# Mutating a nanobody against a Lactobacillus SLAP domain-containing protein

The target, a SLAP domain-containing protein from Lactobacillus, possibly just one domain of it: MKQKVKYLIVAALCAISFGPSSQLNSVHAASHSISKTIMHDAQAYSKEGKKVKGKYHAYSNVILDDQPIIIGTEPHAPYYKVKNKKQYLKANNIDGVKRKVNHNSYVYASSTRKAEPKVIKAGSTVTTYGGAYQFKNGLLYYRIGGPKKQYIKAQNLGAITGPVQKKLQ

The starting nanobody, numbered sequentially like the target: QVQLQESGGGLVQPGGSLRLSCAASGTDVRLSLMGWYRQAPGKERELVASINGGGTTIYAESVEGRFTISRDNVKNTLYLQMNSLKPEDTAMYYCRDFFTESWGQGTQVTVSS

All structures and outcomes here are computed predictions about the interface, and none is measured.

## Step 1: Leu33Asp + Thr56Asp

In the starting nanobody, our reference, Leu33 of CDR1 rests on the target's Pro68, Ile70 and Pro78. Thr56 of CDR2 only grazes target Val27, His28, Ala29 and Ile69.

With both changed to aspartate, predicted binding is reduced, and the model cannot place the binder with confidence. Burying a carboxylate against the nonpolar patch under position 33 is a plausible cost, though the two mutations cannot be separated.

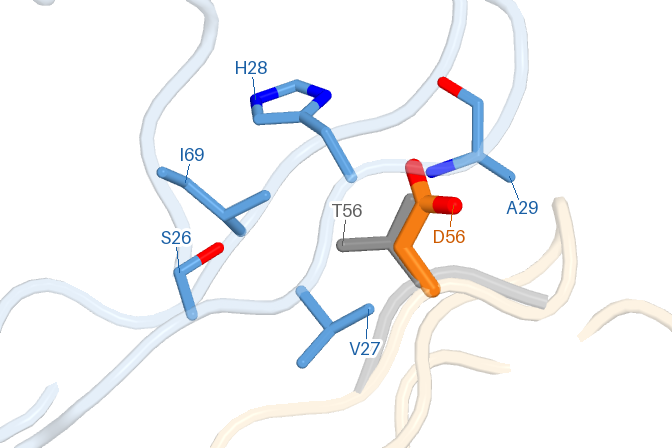
Thr56Asp beside target Val27, His28, Ala29 and Ile69, with the old side chain gray, the new one orange and target residues blue. Throughout, dashed lines are the polar contacts of just the one model drawn; some don't hold up in repeat predictions, and the text doesn't count them.

## Step 2: Thr100Ile + Glu101Tyr

Both mutations fall in CDR3. Thr100 brushes the target's Val97, Lys98 and Ile160, while Glu101 lies against Val97 and forms a salt bridge with Arg99.

The pair outperforms the reference in silico and takes its place. Ile100 packs on target Lys98, and Tyr101 lies against Arg99 and Thr161 while making a backbone-to-backbone hydrogen bond with Lys98. The binder's Phe99 also gains contact with target Ala91 and Asp95. Lysine and arginine have long aliphatic stems, and packing against these, together with the backbone pairing, seems to outweigh the lost salt bridge. The credit belongs to the pair.

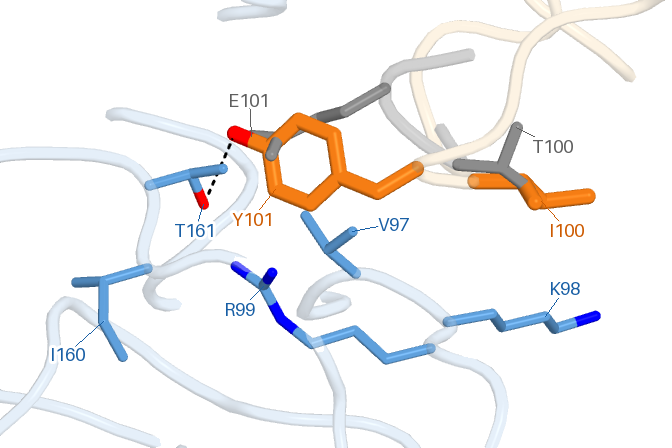
Thr100Ile + Glu101Tyr with target Val97, Lys98, Arg99, Ile160 and Thr161.

## Step 3: Leu33Trp + Gly54Tyr

Two large aromatics go in, one for the leucine on the target's Pro68, Ile70 and Pro78, the other for a CDR2 glycine whose backbone hydrogen-bonds to target Gln67.

By the model, this variant is far less likely to bind, and no reliable pose emerges. Either ring might be too bulky for its site.

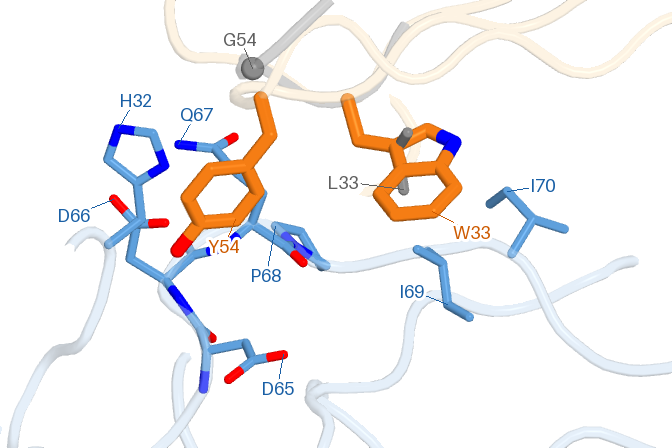
Leu33Trp + Gly54Tyr near target Asp66, Gln67, Pro68 and Ile70.

## Step 4: Leu33Arg

Here the binder's Leu33 changes alone, giving up its fit on target Pro68, Ile70 and Pro78 for a long, positively charged side chain.

Predicted binding falls sharply, with no trustworthy placement. Prolines and an isoleucine offer a guanidinium little compensation for the water it loses, so this patch probably needs a nonpolar partner.

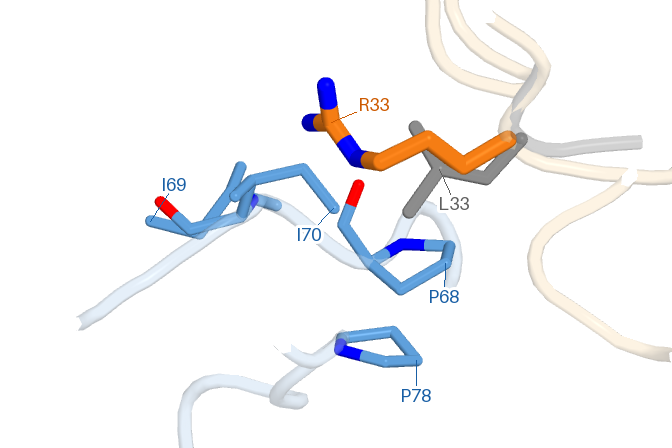
Leu33Arg with target Pro68, Ile69, Ile70 and Pro78.

## Step 5: Tyr101Gly

This mutation removes the binder side chain that covers target Arg99 and Thr161, at a residue whose backbone bonds to Lys98.

The variant underperforms badly in silico, and its position on the target is uncertain. Glycine could still make the backbone bond in principle, so I suspect the lost packing and a floppier CDR3.

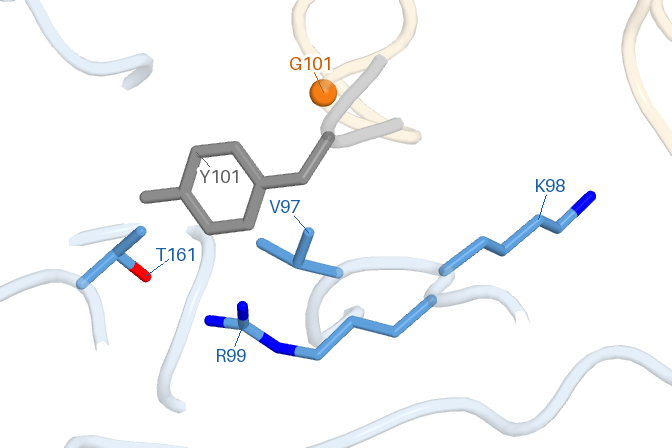
Tyr101Gly with target Val97, Lys98, Arg99 and Thr161.

## Step 6: Ser50Asn + Gly54Trp

In CDR2, Ser50 makes only glancing contact with the target's Ile70, and Gly54 has its backbone hydrogen bond to Gln67.

Predicted binding is greatly reduced. Asn50 hardly reaches Ile70 either, while Trp54 hydrogen-bonds to target Asp66 and packs on Asp66 and Gln67. However, the pose shifts, and the binder's Phe98 comes off target Pro78. The new local contacts may come at the expense of the wider fit, though neither mutation can be singled out.

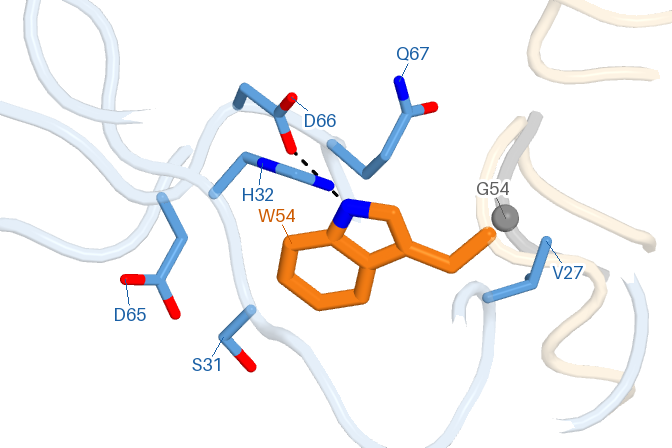
Gly54Trp near target His32, Asp65, Asp66 and Gln67.

## Step 7: Asn52Lys

Asn52 of CDR2 sits against the target's Gln67 and hydrogen-bonds to the backbone of Pro68.

The lysine variant is much less likely to bind, by the model, which finds no convincing pose. A short amide can meet a backbone group at close range, and lysine is probably too long and flexible to reproduce that geometry.

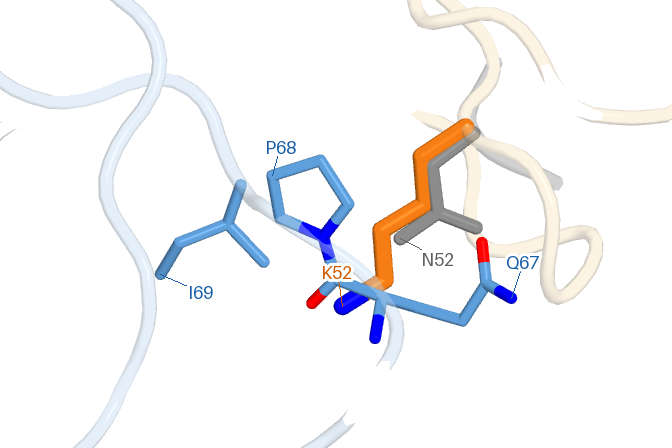
Asn52Lys with target Gln67, Pro68 and Ile69.

## Step 8: Arg96Leu

Arg96, at the base of CDR3, has only a marginal contact with the target's His76.

Leucine here causes a large drop in predicted binding and leaves the docking unresolved. So slight a contact does not explain the result; the arginine may help shape the loop.

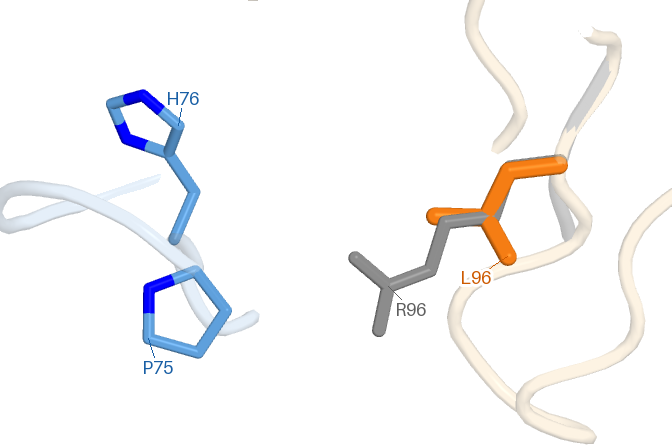
Arg96Leu near target Pro75 and His76.

## Step 9: Arg96Phe

The same binder arginine, at the fringe of target His76, now becomes an aromatic residue.

This variant underperforms the reference in silico, though less severely than the leucine. Phe96 packs on target Pro75, but in a different pose. Since neither hydrophobic replacement matches arginine, its charge or hydrogen bonding may help maintain the original arrangement.

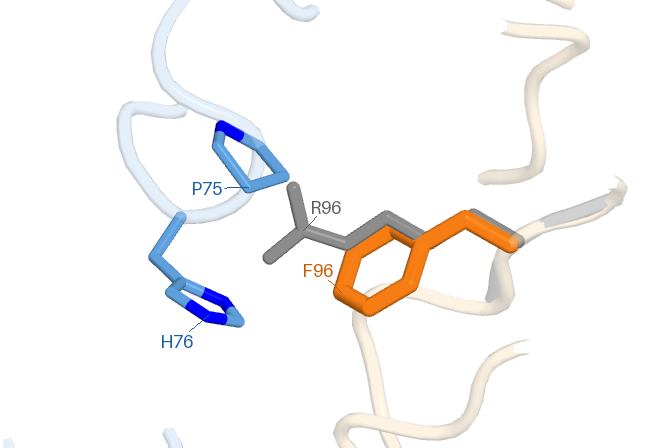
Arg96Phe with target Pro75 and His76.

## Step 10: Gly54Glu

The binder's Gly54, backbone-bonded to target Gln67, is now mutated on its own.

Predicted binding is strongly reduced, and no pose is well supported. Glutamate might be repelled by nearby target Asp66. But all three variants that replace this glycine fare badly, so a need for its small size or backbone freedom is the more general explanation, bearing in mind that the other two carry second mutations.

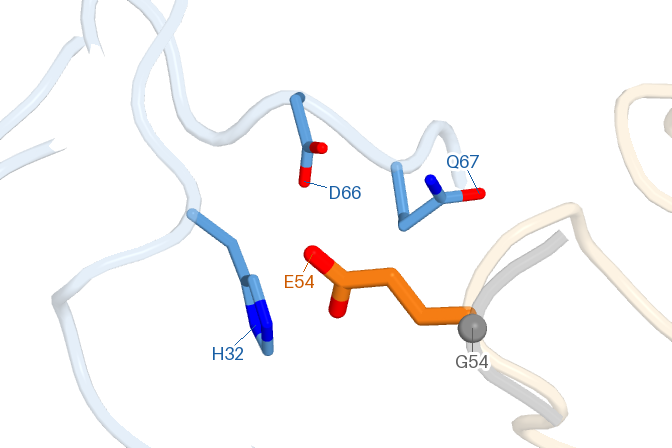
Gly54Glu near target His32, Asp66 and Gln67.

## Step 11: Gly53Asn

The neighboring CDR2 glycine also hydrogen-bonds through its backbone to the target's Gln67.

With asparagine, predicted binding is improved, and this becomes the reference. Asn53 hydrogen-bonds to the backbone of target Asp66 and packs on Gln67. The pose shifts, so that framework Tyr37 gains a hydrogen bond and packing with target His76, and framework Glu61 meets target Lys6. Meanwhile the binder's Leu33 leaves Pro68, and Gly54 loses its bond to Gln67. A small amide seems well matched to this polar loop, although the repositioning may contribute too.

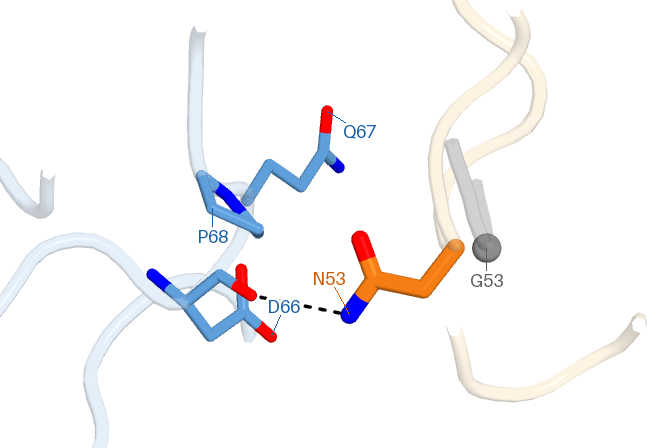
Gly53Asn with target Asp66, Gln67 and Pro68.

## Step 12: Leu33Val

In the current reference, the binder's Leu33 touches target Ile70 and Pro78. Valine is one carbon smaller and branches closer to the backbone.

The model rates this variant more likely to bind, and it is carried forward as the reference. Val33 sits on Pro68 and Ile70, and the binder's Ile58 gains packing on Ile70. Binder Tyr37 loses its contacts with target His76, and Phe99 comes off Pro68. A compact nonpolar residue probably lets the binder settle around Ile70, which fits the poor showing of variants with charge or bulk at position 33.

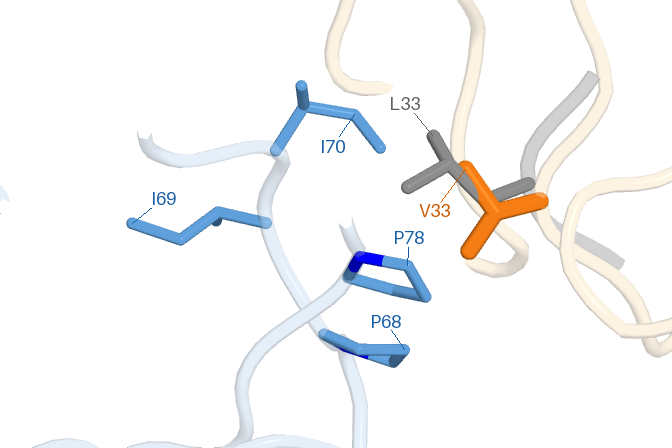
Leu33Val with target Pro68, Ile69, Ile70 and Pro78.

## Step 13: Tyr101Leu

An aliphatic side chain replaces the CDR3 tyrosine that packs on target Arg99 and Thr161 and pairs with the Lys98 backbone.

Predicted binding is essentially unchanged, so the reference keeps tyrosine. Leu101 preserves all of those contacts and also reaches target Val97. Taken with the glycine result, this suggests that the position needs a substantial packing side chain, while the ring and hydroxyl are dispensable.

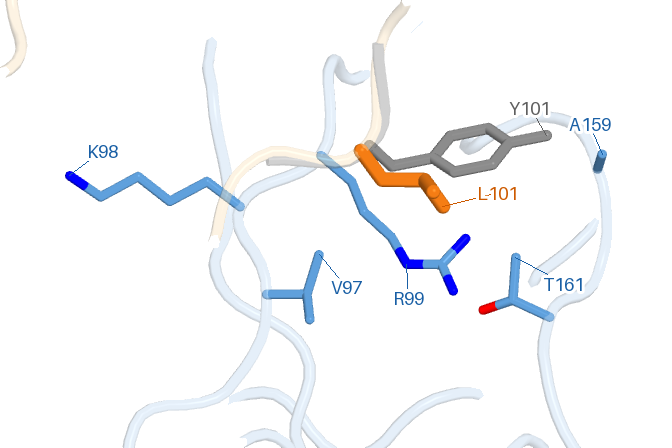
Tyr101Leu with target Val97, Lys98, Arg99 and Thr161.

## Step 14: Ser50Phe

The binder's Ser50, which only skims target Ile70, gives way to a large hydrophobic ring.

In silico, the variant underperforms by a wide margin. Phe50 does pack on Ile70, and binder Tyr37 regains target His76, but the pose moves. Binder residues Asn53, Ile58 and Ile100 lose their packing on Gln67, Ile70 and Lys98, respectively. The ring seems to act as a wedge, disturbing contacts as far away as CDR3.

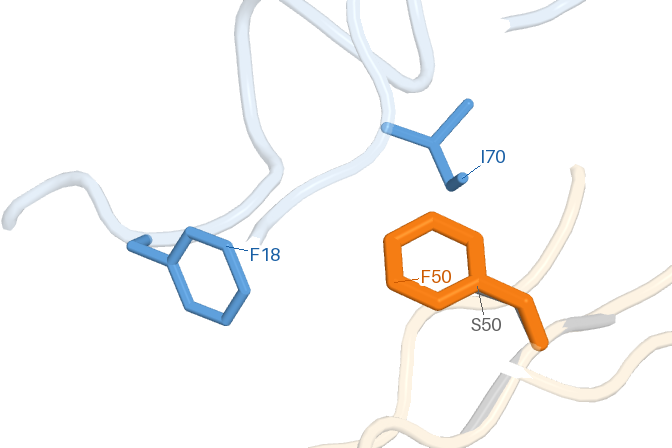
Ser50Phe with target Phe18 and Ile70.

## Step 15: Ile100Trp

Ile100 of CDR3 rests on the target's Lys98, and tryptophan offers a much broader surface.

By the model, binding becomes far less likely. Trp100 spreads across target Lys98, Arg99, Lys100 and Thr125, and the pose shifts. The extra contacts would not suggest such a loss, but making room for the indole may strain the fit of the loop.

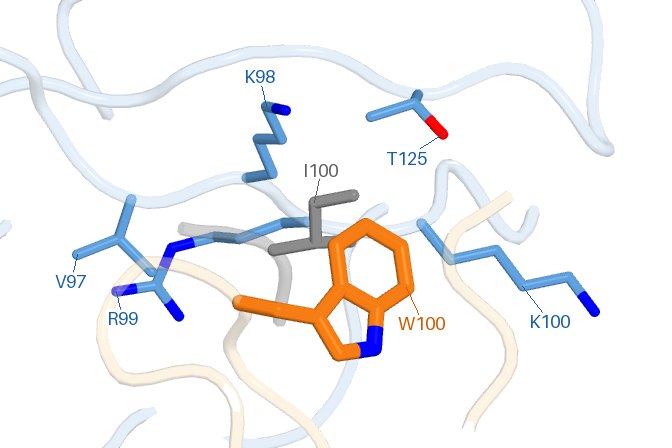
Ile100Trp with target Lys98, Arg99, Lys100 and Thr125.

## Step 16: Phe99Asp

Phe99 of CDR3 packs on the target's Pro78, Ala91 and Asp95, and its backbone hydrogen-bonds to that of Lys98.

Aspartate reduces predicted binding drastically, and the model settles on no dependable pose. The mutation removes a broad nonpolar surface and would put a negative charge near target Asp95, both of which are likely to hurt.

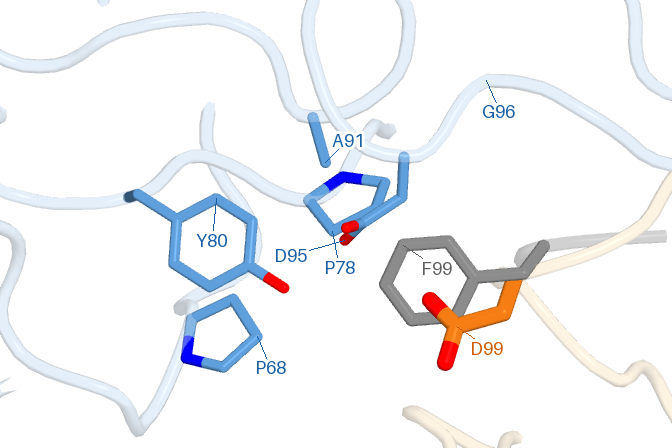
Phe99Asp near target Pro78, Tyr80, Ala91 and Asp95.

## What this target wants

The best design is the reference from step 12, carrying Leu33Val + Gly53Asn + Thr100Ile + Glu101Tyr. It far outperforms the start in silico, and its interface is predicted with confidence.

Its sequence: QVQLQESGGGLVQPGGSLRLSCAASGTDVRLSVMGWYRQAPGKERELVASINNGGTTIYAESVEGRFTISRDNVKNTLYLQMNSLKPEDTAMYYCRDFFIYSWGQGTQVTVSS

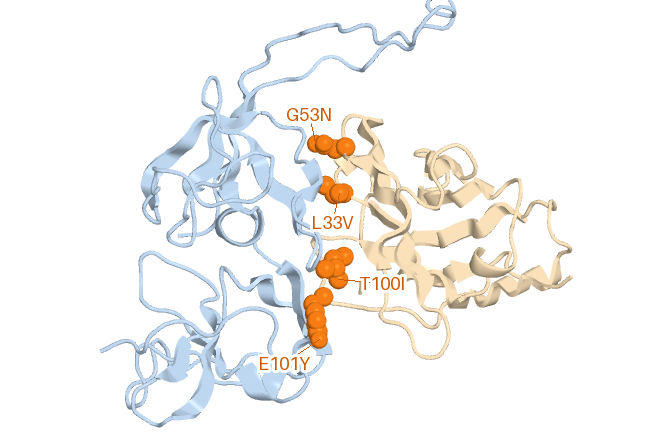
The whole final complex, with the target pale blue, the binder pale orange and side chains that differ from the start as orange spheres.

The predictions favor well-fitted nonpolar cover for the target's Pro68, Ile70, His76 and Pro78. On the binder, that means a compact valine at 33, supported by Leu47, Ile58 and Phe98, which these steps leave untested. Along the target's Asp66 to Pro68, they favor short amides at binder positions 52 and 53 that hydrogen-bond to the backbone, followed by glycine at 54.

In CDR3, the model prefers backbone pairing with target Lys98 through binder residues 99 and 101. Around those bonds it favors phenylalanine over aspartate at 99, a medium-sized hydrophobe such as isoleucine at 100, and tyrosine or leucine at 101.

The changes to avoid, on these predictions, are charge at binder positions 33, 52, 54 and 99, large rings at 50 and 100 and probably at 33 and 54, glycine at 101, and hydrophobic replacements for Arg96. A bigger side chain can add contacts of its own and still lower predicted binding, so check what happens to the rest of the interface.